The target was the putative Se/S carrier protein-like domain-containing protein from the Terrabacteria group.

Target sequence, possibly a single domain: MPLRKKPACVIAFSSTSAAMAAEACFQERGLPGRIIPLPREISEGCGLSWKADPKDEEALTKALDDAGIAYDRTYLVTI

Starting binder sequence: GEYSREEVVEAMYELLEKAKENGGDYKKFVEAAGIKDKEVIRAVKVFFREFKKISDEKVEEKLAETMFRFLVEDLGFSPDELKEILKKLLQ

In silico complex, binder last:
Amino acid sequence: MPLRKKPACVIAFSSTSAAMAAEACFQERGLPGRIIPLPREISEGCGLSWKADPKDEEALTKALDDAGIAYDRTYLVTI
Amino acid sequence: GEYSREEVVEAMYELLEKAKENGGDYKKFVEAAGIKDKEVIRAVKVFFREFKKISDEKVEEKLAETMFRFLVEDLGFSPDELKEILKKLLQ
């Protein structure tokens, strides 16, 4: 069975500090996903990003907004 | 295992800090860890590069923990295996 790449939500950050703050926030709240190197398809943002299932995007961005943690933007990437 | 997660994360932090202070990079770690996969090497390079951009100690510690978690949980290293690699590099 070939491994099929899937659409993923990738959150890009403007800084590594923001990416680390986001990870801590998500872990504290029990939200899904993990840090990955920024996919090559994304040309802007720091080298670390958050990968999650597309269905979780709204919960993740709301958590960042509520915590005052800045992010660049979200992307839908097949990875 | 012989080493706690905290001990291994501390060693990871020490290696990253040493590389940052002395102008070192990811290549010695990649070699010592026996990492051959190009995508994994890229990921390690990214962690070293991003660590160099940070000046806040708390953020540095968090990134070291994140790198540890990536190596163990995503790449399958054992904490003991990592600690031995790190000890060798920190000599």

All structures and binding outcomes here were predicted by a computer model, not measured.

## Round 1: positions 39, 42 and 69

The binder was changed by p.Glu39Tyr, p.Arg42Gln and p.Arg69Gly, and what followed was a large impairment of predicted binding. Glu39 had formed a salt bridge with target Arg40, Arg42 had hydrogen-bonded to the backbone of target Leu38, and Arg69 had grazed target Glu23 and Gln27. The variant could not be placed reliably, and no single replacement could be blamed. The starting design remained the baseline, the best design so far.

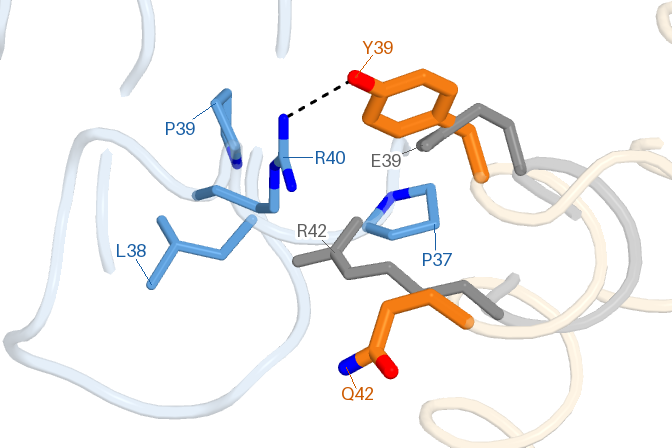
Binder replacements p.Arg42Gln and p.Glu39Tyr, with old side chains in gray, new ones in orange, and target Pro37, Leu38, Pro39 and Arg40 in blue. The close-ups each come from a single predicted structure, whose polar contacts are dashed; the text counts only contacts that most of the models share.

## Round 2: positions 70 and 73

For the variant with p.Phe70Trp and p.Glu73Phe, both in helix 4, modelled binding strength shrank sharply. Trp70 rested on target Pro37, which Phe70 had only brushed, while position 73 made no lasting contact before or after. Binder Arg42, Val46 and Val59 each lost some packing, though the contacts did not clearly explain so large a drop.

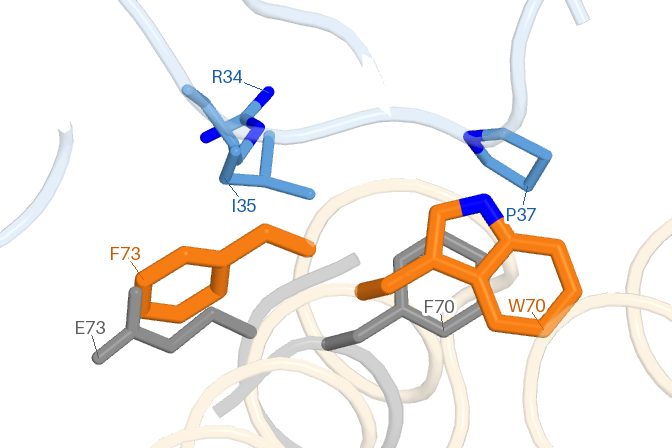
Replacements p.Phe70Trp and p.Glu73Phe with target Arg34, Ile35 and Pro37.

## Round 3: position 42

Benchmarked against the baseline, p.Arg42Tyr ranked lower for predicted binding. This helix 3 replacement removed a positive charge near target Arg40 and laid a ring against that residue and Pro37. It also gave up the hydrogen bond to target Leu38, which in this setting may have outweighed the new packing.

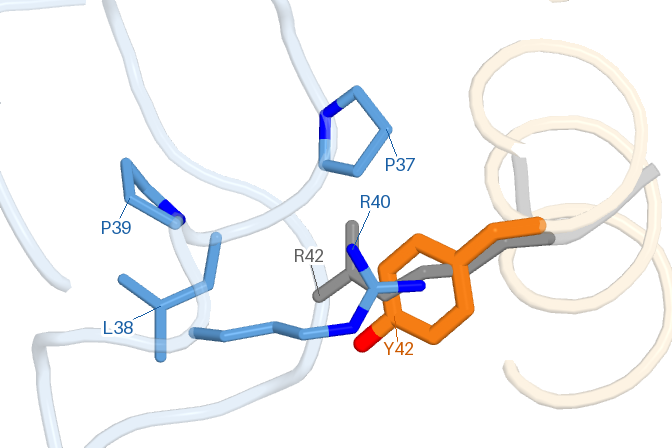
Replacement p.Arg42Tyr with target Pro37, Leu38, Pro39 and Arg40.

## Round 4: position 47

With p.Phe47Asn, binding was expected to decrease steeply relative to the baseline. Phe47, in helix 3, had leaned on target Leu48, and the variant had no dependable bound position. A small polar amide was probably a poor substitute for a ring against this hydrophobic side chain.

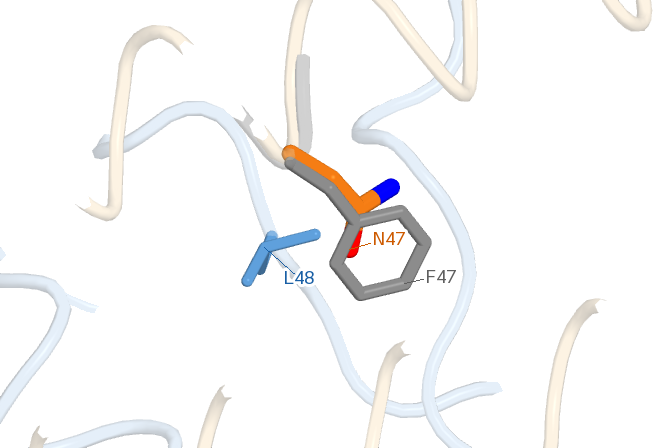
Replacement p.Phe47Asn, overlaid on the earlier design's pose, with target Leu48.

## Round 5: position 62

For p.Lys62Ser, the computed result was a loss of binding relative to the baseline. From helix 4, Lys62 had lain along target Met20, Glu23 and Ala24, pairing its charge with Glu23 and hydrogen-bonding to Gln27. Serine kept only the Met20 contact, presumably lacking the reach and charge for the rest.

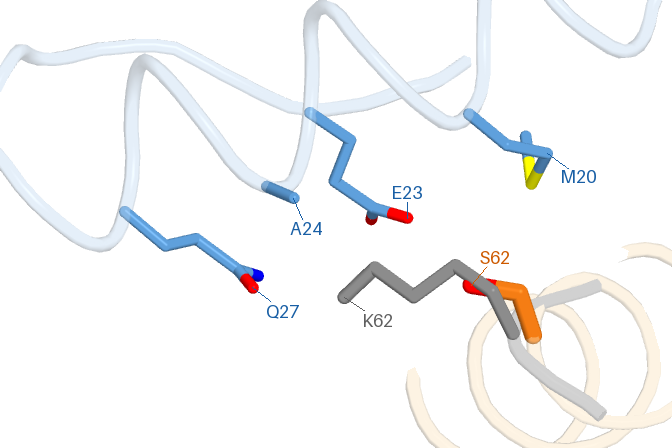
Replacement p.Lys62Ser with target Met20, Glu23, Ala24 and Gln27.

## Round 6: positions 43 and 73

Together, p.Ala43Gln and p.Glu73Phe left predicted affinity higher, and both entered the baseline. Gln43 sat against target Pro37 as alanine had, while Phe73 found no stable partner. Binder Val46 and Phe47 now also reached Pro37, although some packing with target Leu48, Ser17 and Ala24 disappeared. Enclosing the nonpolar proline ring more fully may have helped.

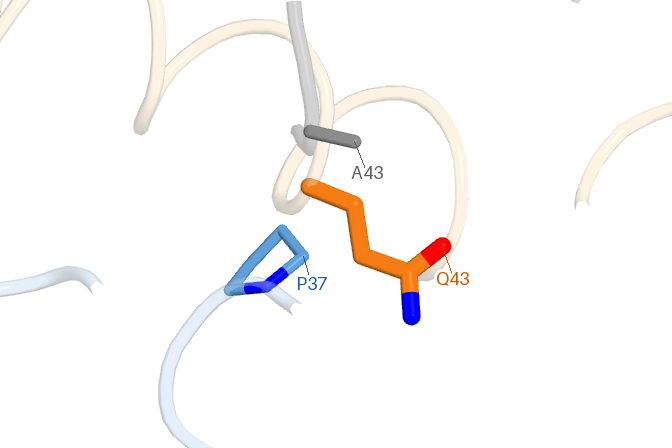
Replacement p.Ala43Gln with target Pro37.

## Round 7: position 46

The binder received p.Val46Phe, and predicted binding was severely impaired. Valine had fitted against target Pro37 and Gly47, whereas phenylalanine met target Cys46, Gly47 and Leu48. The binder shifted, its Phe47 leaving Leu48 and its Glu50 losing a hydrogen bond to the Gly47 backbone. The ring was probably too bulky for this spot.

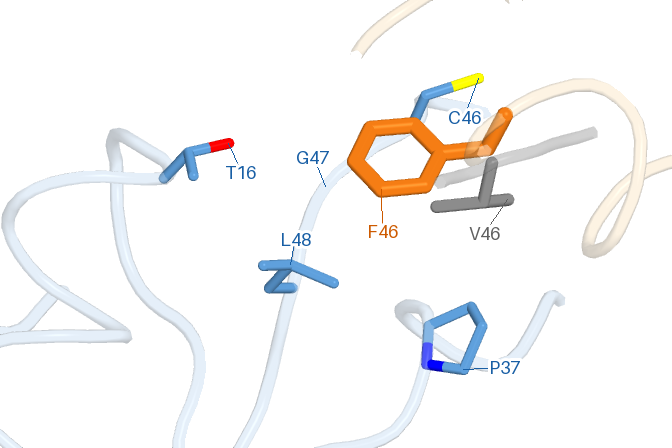
Replacement p.Val46Phe with target Pro37, Cys46, Gly47 and Leu48.

## Round 8: position 42

For p.Arg42Gln, computed binding strength fell greatly. Arginine had hydrogen-bonded to the backbone of target Leu38 despite the like charge of target Arg40 nearby. Glutamine held no lasting contact, so relieving that repulsion apparently could not make up for disengaging from the loop.

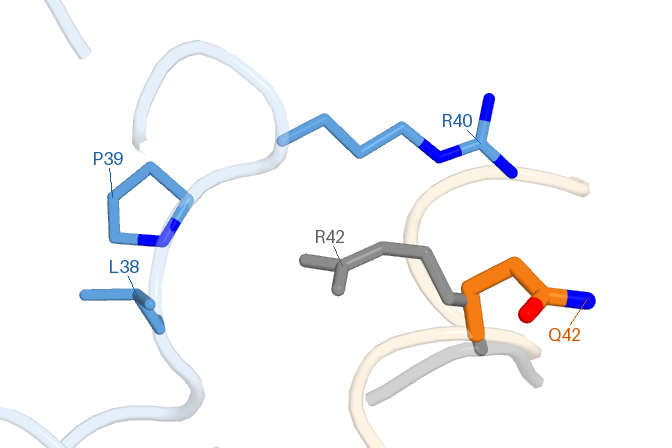
Replacement p.Arg42Gln with target Leu38, Pro39 and Arg40.

## Round 9: position 63

Set against the baseline, p.Leu63Ile ranked lower for modelled binding. This helix 4 position kept target Met20 and added Thr16, but neighbouring binder Lys62 lost its links to target Glu23 and Gln27. Isoleucine branches closer to the backbone than leucine, which may have disturbed the local fit.

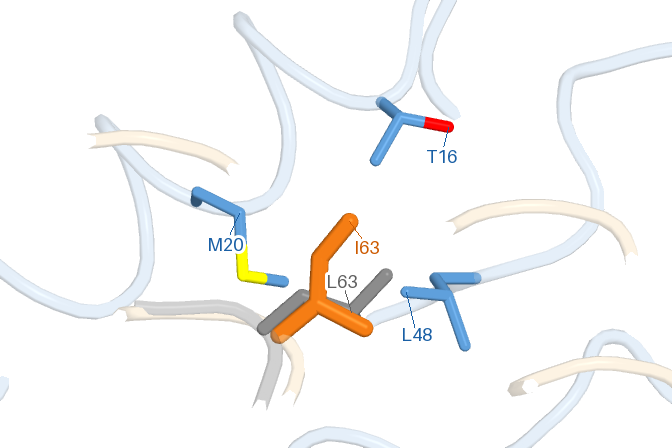
Replacement p.Leu63Ile with target Thr16, Met20 and Leu48.

## Round 10: position 66

Once p.Thr66Lys was introduced, binding was expected to drop far below the baseline. Threonine had nestled among target Met20, Glu23 and Ile35, hydrogen-bonding to Glu23. Lysine made a salt bridge with Glu23 but lost Met20, and the binder moved, pulling its Glu50 from target Gly47 and its Ile54 from target Thr16. The longer side chain seemingly did not fit without displacing the binder.

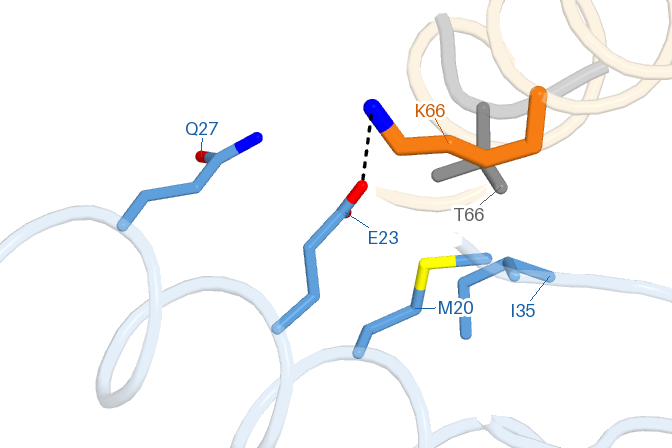
Replacement p.Thr66Lys with target Met20, Glu23, Gln27 and Ile35.

## Round 11: positions 63 and 69

For p.Leu63Ile with p.Arg69Asp, the prediction was a loss of binding. Ile63 only skimmed target Met20, where leucine had sat firmly. Position 69 traded the salt bridge it made with target Glu23 in this baseline for a glancing contact with target Arg34. Binder Phe47 and Glu50 also let go of target Leu48 and Gly47, respectively, which may have contributed.

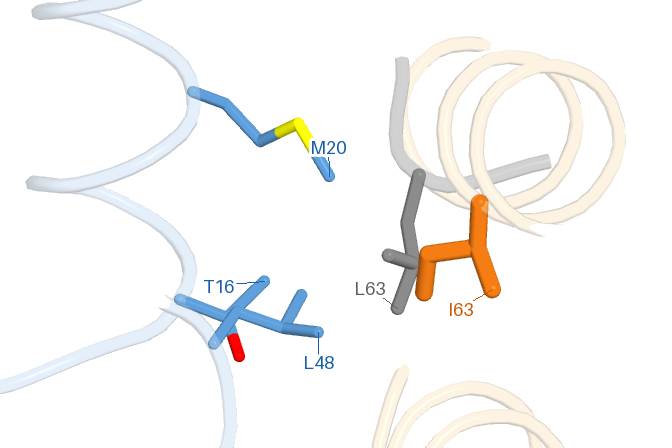
Replacement p.Leu63Ile with target Thr16, Met20 and Leu48.

## Round 12: position 42

On the current baseline, p.Arg42Tyr left predicted affinity higher, and it was carried forward. Tyrosine exchanged the hydrogen bond to target Leu38 for packing against Pro39 and Arg40. Binder Gln43 gained a hydrogen bond to the target Pro37 backbone and binder Asp37 paired with target Lys5, although binder Lys62 lost target Glu23.

The same replacement had hurt in round 3, when position 43 was alanine. Tyrosine may have needed a neighbour able to supply another hydrogen bond to the target backbone.

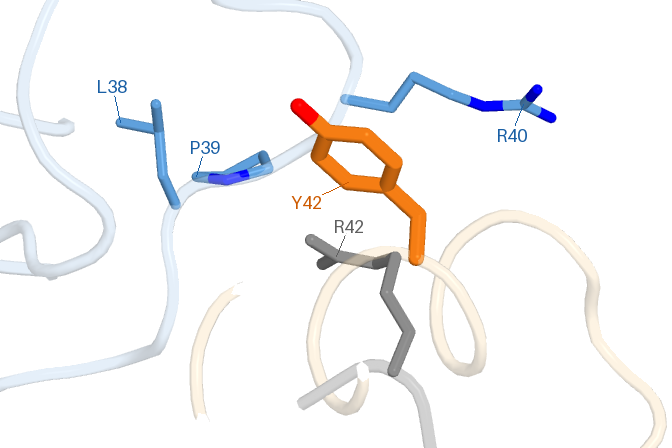
Replacement p.Arg42Tyr with target Leu38, Pro39 and Arg40.

## Round 13: positions 39, 63 and 70

The binder was altered by p.Glu39Asp, p.Leu63Met and p.Phe70Met, and modelled binding suffered heavily. Asp39 kept the salt bridge with target Arg40, position 63 moved from target Leu48 to Thr16 and Met20, and Met70 lost the ring's hold on target Ile36 and Pro37. The binder shifted, undoing several contacts gained in round 12. Losing the ring was one plausible cause, but it was not tested alone.

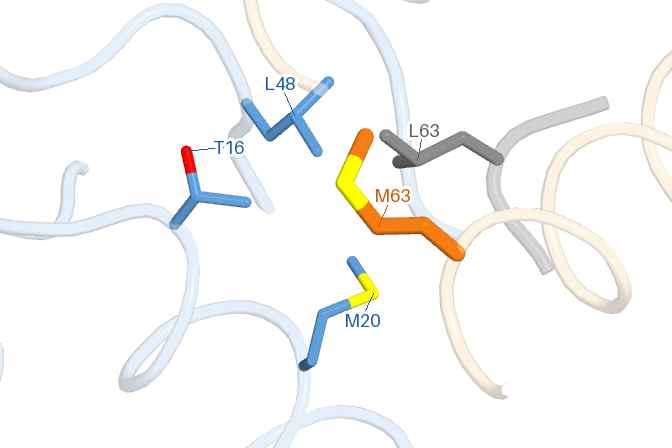
Replacement p.Leu63Met with target Thr16, Met20 and Leu48.

## Round 14: positions 42, 54 and 59

With p.Tyr42His, p.Ile54Leu and p.Val59Met, predicted binding strength shrank drastically. The smaller His42 ring retained target Arg40 but not Pro39, and Leu54, in a binder loop, kept only a trace of isoleucine's contact with target Thr16. Met59 reached target Thr16 and Met20, where valine had no regular partner, but this evidently did not compensate.

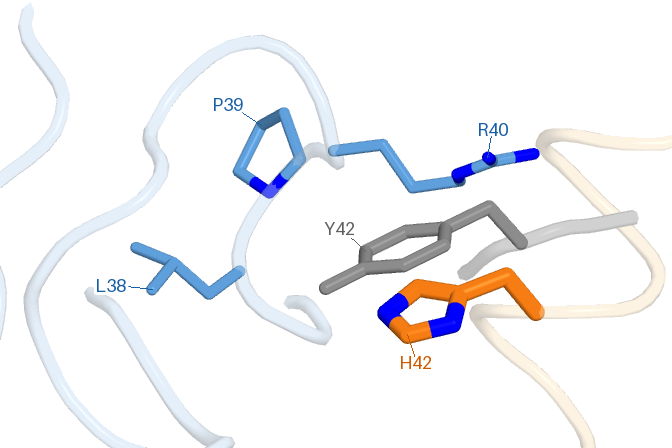
Replacement p.Tyr42His with target Leu38, Pro39 and Arg40.

## Round 15: positions 39, 69 and 70

Compared with the baseline, the variant with p.Glu39Asp, p.Arg69Asp and p.Phe70Trp ranked higher for predicted binding, and all three were kept. Asp39 paired with target Lys5 as well as Arg40. Asp69 gave up target Glu23 and just brushed Arg34, while binder Lys62 regained its salt bridge to Glu23. Trp70 covered target Ile36 and Pro37, as phenylalanine had.

Better charge pairing may explain the gain. Each replacement had earlier appeared in a losing combination, however, and none could be credited alone.

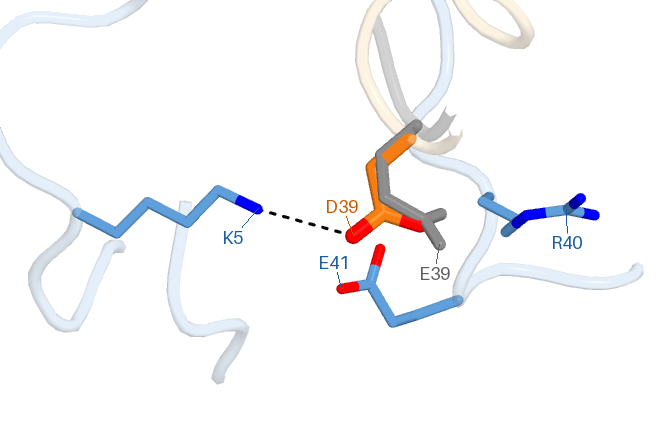
Replacement p.Glu39Asp with target Lys5, Arg40 and Glu41.

## Round 16: positions 46 and 59

With p.Val46Asn and p.Val59Met in place, binding was expected to decrease greatly. Valine 46 had fitted against target Pro37, Leu38 and Gly47. Asparagine hydrogen-bonded to the Leu38 backbone but kept only the Gly47 packing, probably a poor trade in a nonpolar spot. Met59 firmed up a faint contact with target Met20, while binder Leu63 lost target Leu48.

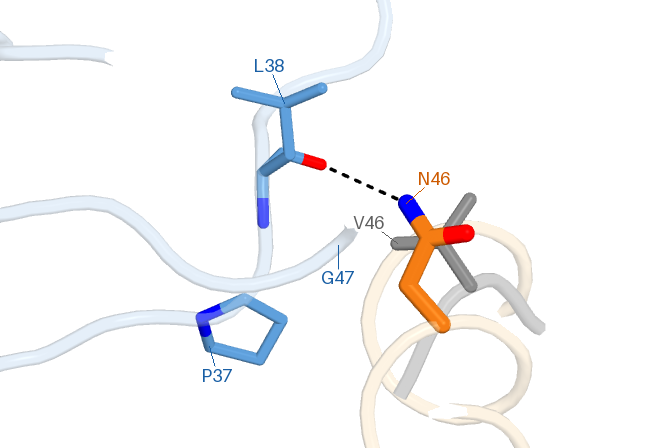
Replacement p.Val46Asn with target Pro37, Leu38 and Gly47.

## Round 17: positions 46, 74 and 75

For p.Val46Asn, p.Asp74Glu and p.Leu75Ile, the modelled result was a loss of binding. Asn46 again traded packing for a hydrogen bond to target Leu38, and binder Leu63 again left target Leu48. Glu74 preserved the salt bridges with target Arg34 and Lys51 and added packing against both. Ile75 lost leucine's light touch on the target's N-terminus.

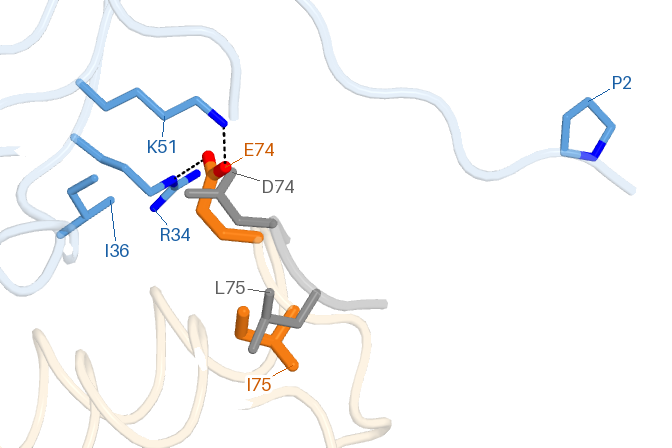
Replacements p.Asp74Glu and p.Leu75Ile with target Pro2, Arg34, Ile36 and Lys51.

## Round 18: positions 46, 59 and 74

Combining p.Val46Asn, p.Val59Met and p.Asp74Glu left predicted affinity far lower. Asn46 and Met59 behaved as in round 16, and the extra packing of Glu74 against target Arg34 and Lys51 did not rescue them. The milder loss in round 17 hinted that Met59 added a cost, though that variant also differed at position 75.

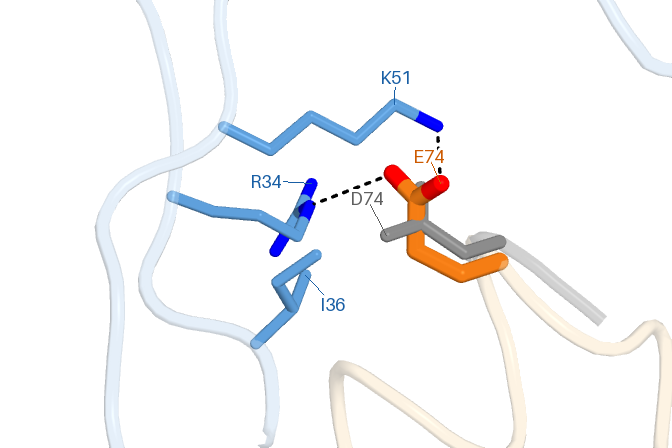
Replacement p.Asp74Glu with target Arg34, Ile36 and Lys51.

## The final design

The best design came from round 15 and ranked far above the start for predicted binding. It carried p.Glu39Asp, p.Arg42Tyr, p.Ala43Gln, p.Arg69Asp, p.Phe70Trp and p.Glu73Phe, and its interface was modelled with confidence.

Final binder sequence: GEYSREEVVEAMYELLEKAKENGGDYKKFVEAAGIKDKDVIYQVKVFFREFKKISDEKVEEKLAETMFDWLVFDLGFSPDELKEILKKLLQ

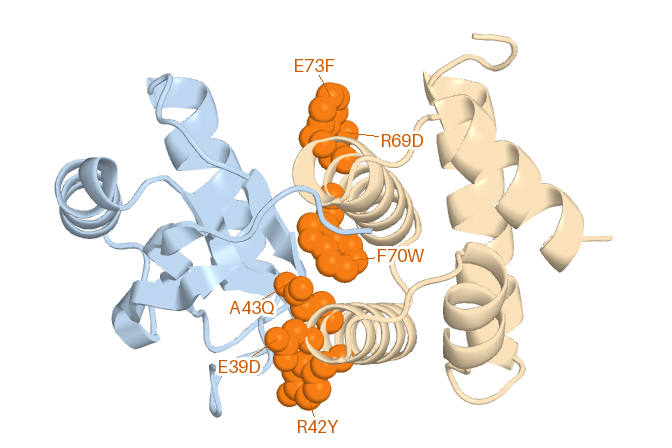
The whole final complex, with the target in pale blue, the binder in pale orange and side chains that differ from the start as orange spheres.

## What this target wants

The predictions favored close, largely nonpolar packing around target Pro37, Gly47 and Leu48. Binder helix 3 supplied it through a compact Val46 and an aromatic Phe47, with Tyr42 against target Pro39 and Arg40 when Gln43 was present. Polar Gln43 and Glu50 flanked this patch with hydrogen bonds to the target backbone, and loop residue Ile54 covered target Thr16.

On binder helix 4, they favored a long, positive Lys62 near target Met20 and Glu23, a hydrophobic Leu63, a small Thr66 against target Ile35, and an aromatic ring at 70 over target Ile36 and Pro37. Binder Phe73 ended up against target Arg34. Acidic binder residues at 37, 39 and 74 matched the target's positive Lys5, Arg40, Arg34 and Lys51.

The predictions disfavored bulk at binder position 46, glutamine at 42, asparagine at 47, serine at 62, isoleucine at 63 and lysine at 66. Every combination containing Asn46 or Met59 also lost ground. A new hydrogen bond or salt bridge often failed to pay when it cost central packing, and a replacement's value could reverse once other positions had changed.